User: One glutamate on this target, N-alpha-acetyltransferase 40 from Gelatoporiaceae, meets an arginine, a tyrosine and another glutamate from a 67-residue minibinder.

Target sequence: MPRQPILVQRANQASAAQLAASITGQEELKASQHVDVALLTASELPQELREAVFALWERNMRTLYVESSFGWDPTSKERELFHTTSRFIVVCPTDNASMISQSDVIAYTMFRFDREDGQNVVYCYELQVHEKAQRMGLGKYLMQQLASIGRTWHMKKIMLTCLKANSAAKRFYITSGFELDPTSPEYISSDEEIDEGQIDETVNVDYEILSVLL

Starting binder: STDKQPAFRLINLLKKLLRRKKPLTLQDVENVIEEYEFYKDKFDEETKKEIQELIEKVIEKYKEDNQ

In silico complex, binder last:
């Protein structure tokens, strides 16, 4: 009986509380950066947070998606972001009674436990940091939490899709230890046969798949 | 509407199998069928049809490779 698909099934049944047990560093981040961190399932997001998550994605990604093979399709993105298997780690400014609401999302990641090429993975569908919150280390922090969760739940790697036009994100992922994944369209292994016509099709794909082993 | 990221990844994986030099194995076929079953409820009917057609081609290549 193969045991590998059971791990993804178990991880997808985990509650937010079970996943949050792997989150670390939130008190240090609160003290140094004045932010709170929460792990939520998609169904747990109140409407204001859903709107803030979507707005941050739109703000950061619209220009890139409009020109991409993904296209600008906010209806499909909303379905993807808020699917019942989607999990969120959100970073919000620390609220005080007079100043900041929970609807002010300054960074988040959306991830799922996915089955990819026979492997159990944490798939990072979104990593979004507000332009005003850049240089606070929030992207690195969020990726570290995905790694912690992935190790706890016995995932093989973190995987993600990065648009080639998004040079800043690629630099961030490379410096975070990500490499081109063997499943990426442009990854040509020695056991593949590519003629000259297929070279153009391979290099004209506008995204890469990157990964880091856990 | 369809989840585009998983759809693009699975389509690409199927295309990589179709251009593989070494004979496809039963595990190669089982992996892509399993992945399709894992994601199919997140795909619209047009996407399912495209992926099913590619899976059929992978199965045909497997049969030819192992005759």
């Amino acid at each position: 009986m193969p045991r590998q698909p059971i791990l993804v099934q178990r991880a997808n049944q985990a509650s937010a509380a079970q996943l949050a047990a792997s989150i670390t560093g939130q008190e240090e981040l609160k003290a140094s950066q004045h932010v709170d961190v929460a792990l939520l399932t998609a169904s747990e997001l109140p409407q204001e947070l859903r709107e803030a998550v979507f707005a941050l994605w739109e703000r950061n990604m619209r220009t890139l998606y409009v020109e991409s093979s993904f296209g600008w399709d906010p209806t499909s993105k909303e379905r993807e972001l808020f699917h019942t298997t989607s999990r969120f780690i959100v970073v919000c400014p620390t609220d005080n009674a007079s100043m900041i609401s929970q609807s002010d999302v300054i960074a988040y990641t959306m991830f799922r436990f996915d089955r990819e090429d026979g492997q159990n993975v944490v798939y990072c569908y979104e990593l979004q940091v507000h332009e005003k919150a850049q240089r606070m280390g929030l992207g690195k922090y969020l990726m570290q939490q995905l790694a912690s969760i992935g190790r706890t739940w016995h995932m093989k790697k973190i995987m993600l899709t990065c648009l080639k036009a998004n040079s800043a994100a690629k630099r961030f992922y490379i410096t975070s230890g990500f490499e081109l994944d063997p499943t990426s369209p442009e990854y040509i292994s020695s056991d593949e046969e590519i003629d000259e016509g297929q070279i153009d099709e391979t290099v004209n794909v506008d995204y890469e798949i990157l990964s880091v082993l856990l | 509407s369809t989840d585009k990221q998983p759809a693009f990844r699975l389509i690409n994986l199927l295309k990589k199998l179709l251009r593989r030099k070494k004979p496809l194995t039963l595990q190669d076929v089982e992996n892509v069928i399993e992945e399709y079953e894992f994601y199919k409820d997140k795909f619209d009917e047009e996407t399912k049809k495209e992926i099913q057609e590619l899976i059929e081609k992978v199965i045909e290549k497997y049969k030819e490779d192992n005759q």

How is the interface arranged?

Model: That glutamate is the target's E116, next to its D114, R115 and D117. Both binder helices reach this stretch, while the loop between them lies along target D191 to E193. Structures and outcomes here are computed, not measured, with each effect read from a comparison of predicted interfaces.

User: Binder F8, in the first helix, rests against target S69, F70 and Y207. Would an F8L mutant lose its grip?

Model: No, its predicted grip stays about the same. Leucine touches only F70, which suggests a smaller hydrophobic group suffices. The starting sequence remains the working design.

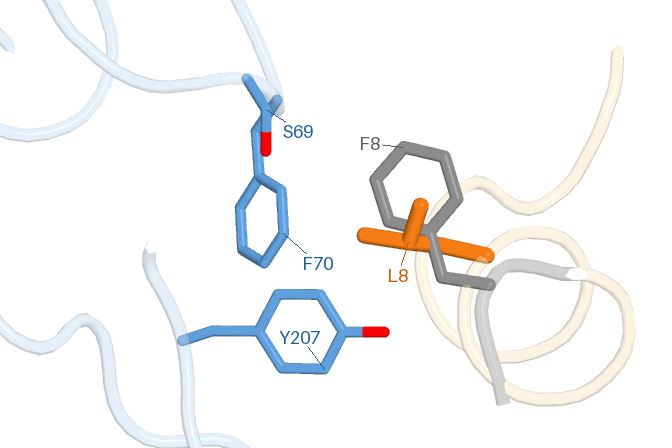
F8L beside target S69, F70 and Y207, with the old side chain gray, the new one orange and target residues blue. Each close-up shows one of several predicted models, with close polar atoms joined by dashes; only those that persist from model to model count as bonds in the text.

User: Binder R20, in the connecting loop, lies against target D191 and forms a salt bridge with it. Would I regret ordering R20K?

Model: Not really; predicted binding is essentially unchanged. Lysine keeps the positive charge and the salt bridge. The working design retains arginine.

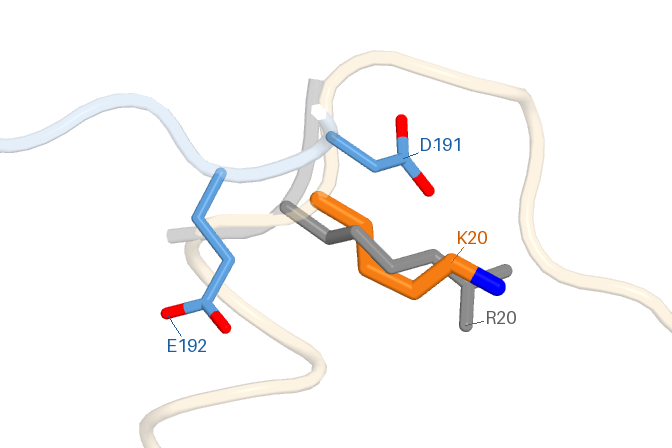
R20K near target D191 and E192.

User: Binder Y39, in the second helix, presses against target D114 and E116 and hydrogen-bonds to both. Does Y39R raise, lower or preserve binding?

Model: It lowers predicted binding sharply and is dropped. Arginine forms salt bridges with both acids, but binder K4 loses its own to target D73. Charge pairing apparently cannot replace the ring's packing.

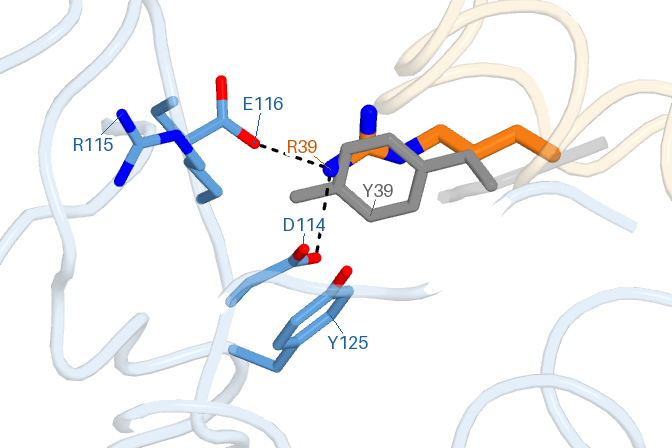
Y39R among target D114, R115, E116 and Y125.

User: Back at binder F8, against target S69, F70 and Y207, does F8I push affinity up or down?

Model: Neither, the predictions suggest. Isoleucine reaches F70 and Y207, so an aromatic ring seems optional here. F8 stays.

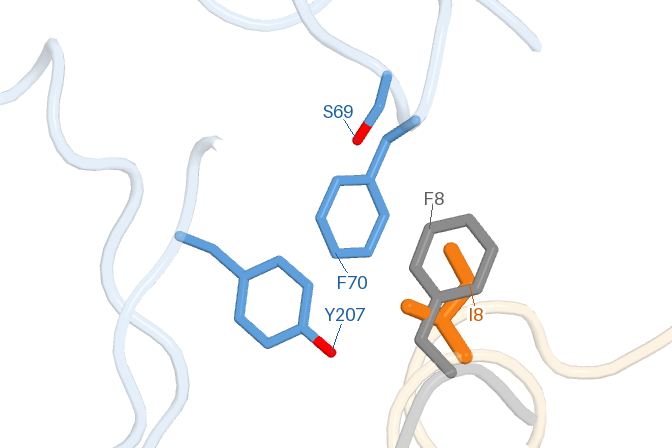
F8I beside target S69, F70 and Y207.

User: Does Y39F, removing the binder hydroxyl that bonds to target D114 and E116, disrupt association?

Model: No, it promotes predicted association, and this mutant becomes the working design. Phenylalanine lies against D114 without either hydrogen bond. The ring probably matters more than the hydroxyl, whose bonds may not repay the cost of shedding water.

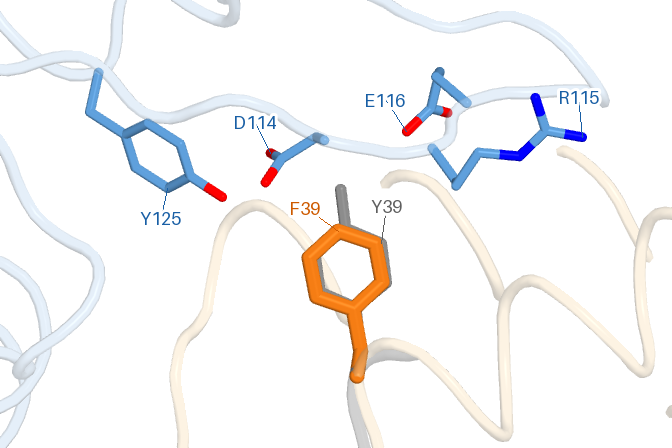
Y39F among target D114, R115, E116 and Y125.

User: With binder F39 now resting on target D114, would F39N loosen the grip?

Model: Yes, the modelled grip loosens greatly, so F39 stays. Asparagine hardly reaches D114, and binder K4 again loses its salt bridge to target D73. Alongside the arginine result, this points to a need for aromatic bulk.

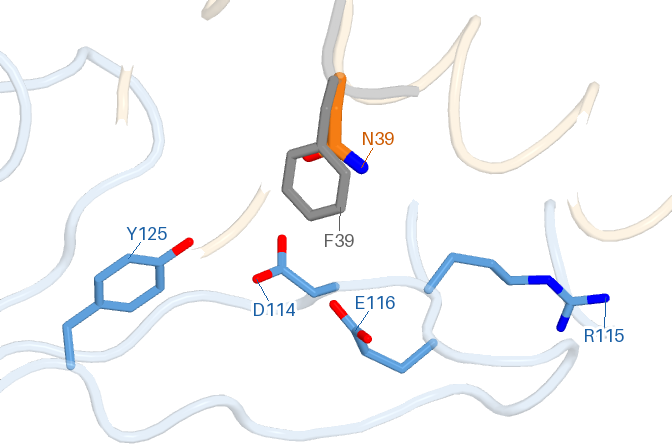
F39N among target D114, R115, E116 and Y125.

User: In the working design, binder R20 only grazes target D191. Would I regret ordering R20L?

Model: Not really; expected binding is much the same. Leucine settles against target E192 instead, so a positive charge here looks dispensable. The mutation isn't kept.

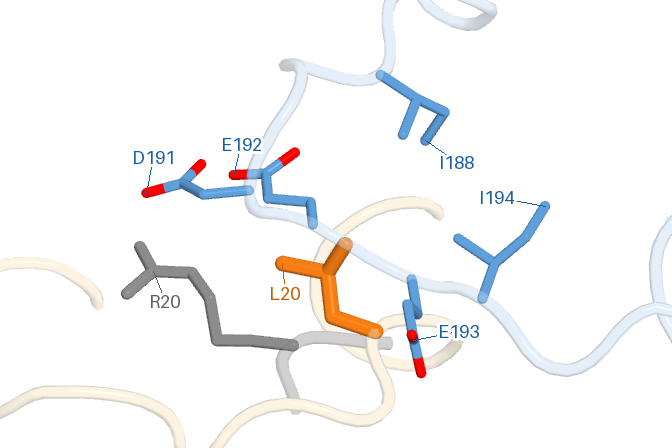
R20L near target I188 and D191 to I194.

User: Binder L13, in the first helix, touches target D117 and T183. Does L13D raise, lower or preserve binding?

Model: It lowers predicted binding drastically and is discarded. The mutant cannot be placed reliably on the target, so its contacts are unknown. Plausibly, aspartate gives up hydrophobic packing and is repelled by D117.

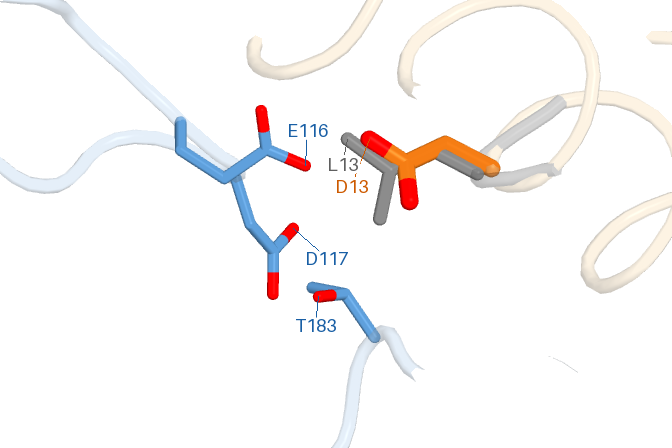
L13D with target E116, D117 and T183.

User: Binder K22, in the connecting loop, leans on target D191. Does K22F move affinity up or down?

Model: Neither way, as modelled, and K22 stays. Phenylalanine also leans on D191 and hydrogen-bonds to it through the binder backbone, which needs no particular side chain.

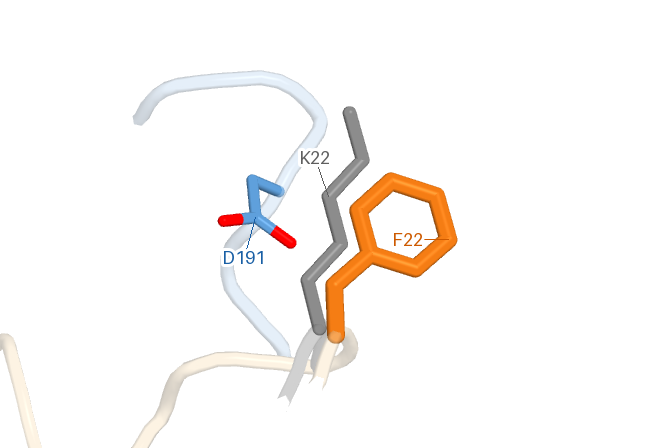
K22F beside target D191.

User: Binder F8 currently contacts target F70 and Y207. Does F8P disrupt association?

Model: Yes, predicted association suffers badly, so it is set aside. Proline touches only Y207, the binder shifts, and its D3 loses a salt bridge to target R112. Lacking a backbone amide hydrogen, proline may distort a helix that accommodates leucine and isoleucine.

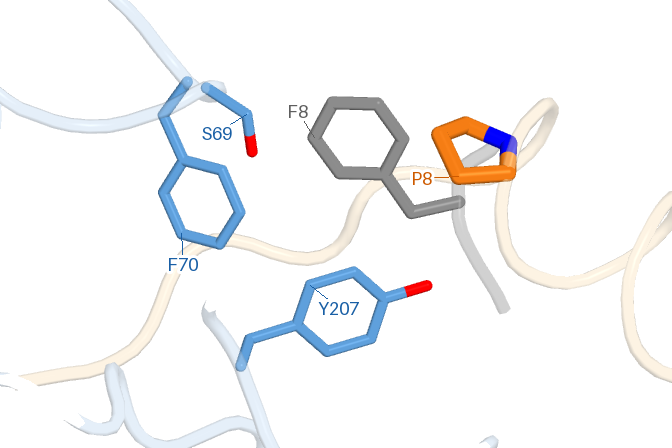
F8P beside target S69, F70 and Y207.

User: Binder E35, in the second helix, hydrogen-bonds to the backbone of target D117 and sits against the similarly charged E116. Would E35Q lose grip?

Model: No, its predicted grip tightens, and E35Q joins Y39F in the working design. Glutamine keeps the D117 bond and adds a hydrogen bond to E116. The likely benefit is that a neutral amide of similar size turns repulsion into attraction.

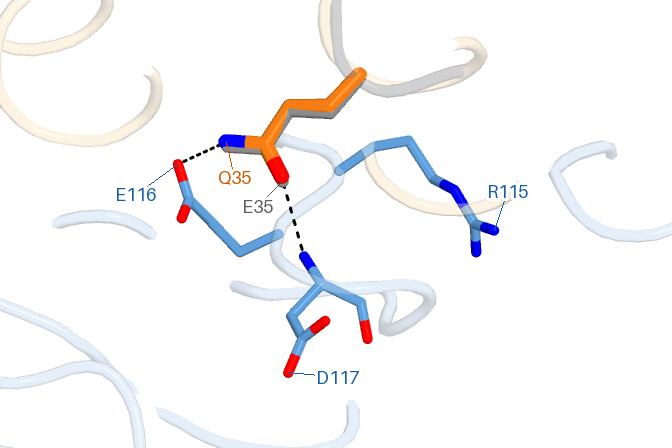
E35Q beside target R115, E116 and D117.

User: Binder P6, early in the first helix, rests on target Y125. Is P6V an order I'd regret?

Model: Not really; computed binding holds about level. Valine merely brushes target R112 and Y125, so proline's packing seems to contribute little. P6 is retained.

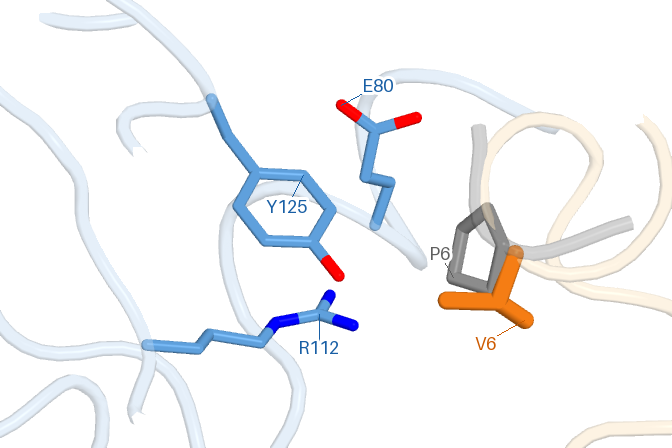
P6V near target E80, R112 and Y125.

User: Binder N12, in the first helix, hydrogen-bonds to the backbone of target T183 and touches P185. Does N12A raise, lower or preserve binding?

Model: It roughly preserves predicted binding. Alanine still touches P185, and the lost hydrogen bond appears expendable. The working design keeps N12.

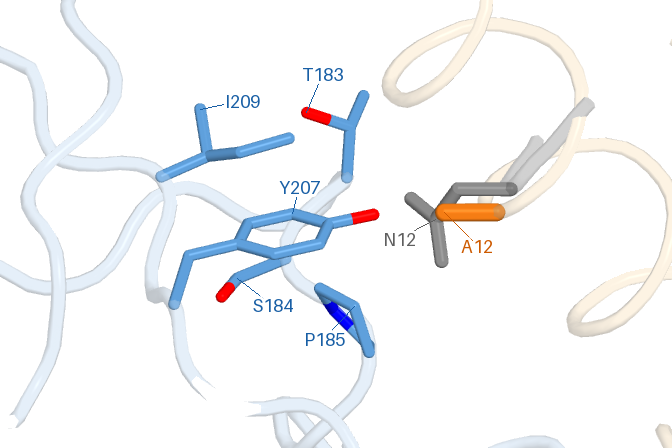
N12A among target T183, S184, P185, Y207 and I209.

User: Binder D3, in the N-terminal loop, lies against target E80 and forms a salt bridge with R112. Does D3E send affinity up or down?

Model: Up, in the prediction, so it enters the working design. Glutamate keeps both contacts, though its charge sits near that of E80, and binder K4 and Q5 gain packing against target F70. The extra length may let this segment settle better, but the contacts offer no clear explanation.

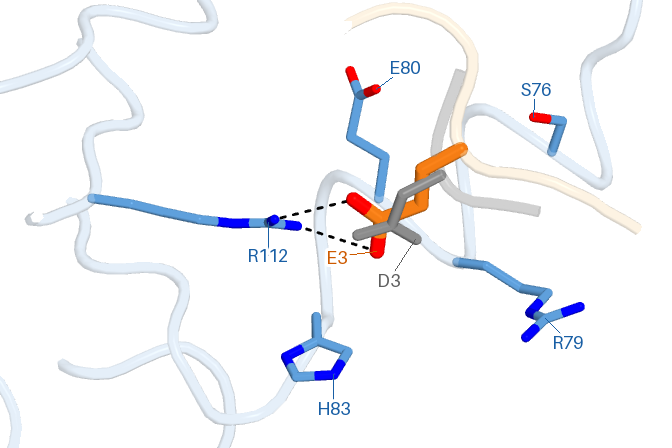
D3E among target S76, R79, E80, H83 and R112.

User: In this working design, binder F8 touches target S69, F70 and Y207. Does F8I disrupt association now?

Model: No, predicted association is about the same, so F8 stays. Isoleucine again contacts F70 and Y207, apparently supplying enough hydrophobic surface.

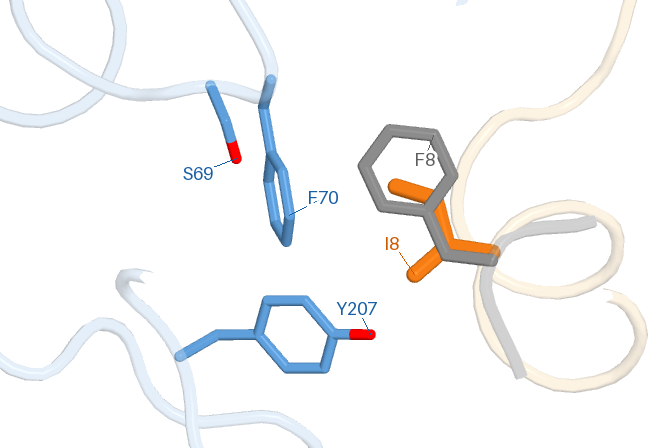
F8I in the updated design, beside target S69, F70 and Y207.

User: Which design comes out best overall?

Model: D3E+E35Q+Y39F, which has a confidently modelled interface and is predicted to bind far better than the start.

Final binder: STEKQPAFRLINLLKKLLRRKKPLTLQDVENVIEQYEFFKDKFDEETKKEIQELIEKVIEKYKEDNQ

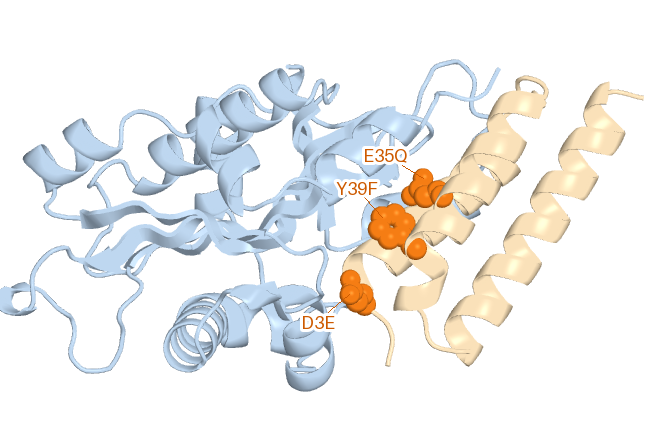
The whole final complex, with the target pale blue, the binder pale orange and side chains that differ from the start as orange spheres.

User: So what does this target want from a binder?

Model: Along the target's acidic D114 to D117 stretch, the predictions favor packing and neutral hydrogen bonding: phenylalanine at binder position 39, glutamine at 35 and leucine at 13. They also favor glutamate over aspartate at 3, facing target R112, and a hydrophobic, helix-compatible side chain at 8, against target F70. Binder positions 6, 12, 20 and 22 tolerate the substitutions tried.

Binder R9, K16 and R19 form modelled salt bridges with target D114, E116 or E192, but they are never mutated, so their importance is untested. An acidic surface need not reward every added positive charge: the predictions argue against arginine at binder position 39, as they do against asparagine there, aspartate at 13 and proline at 8.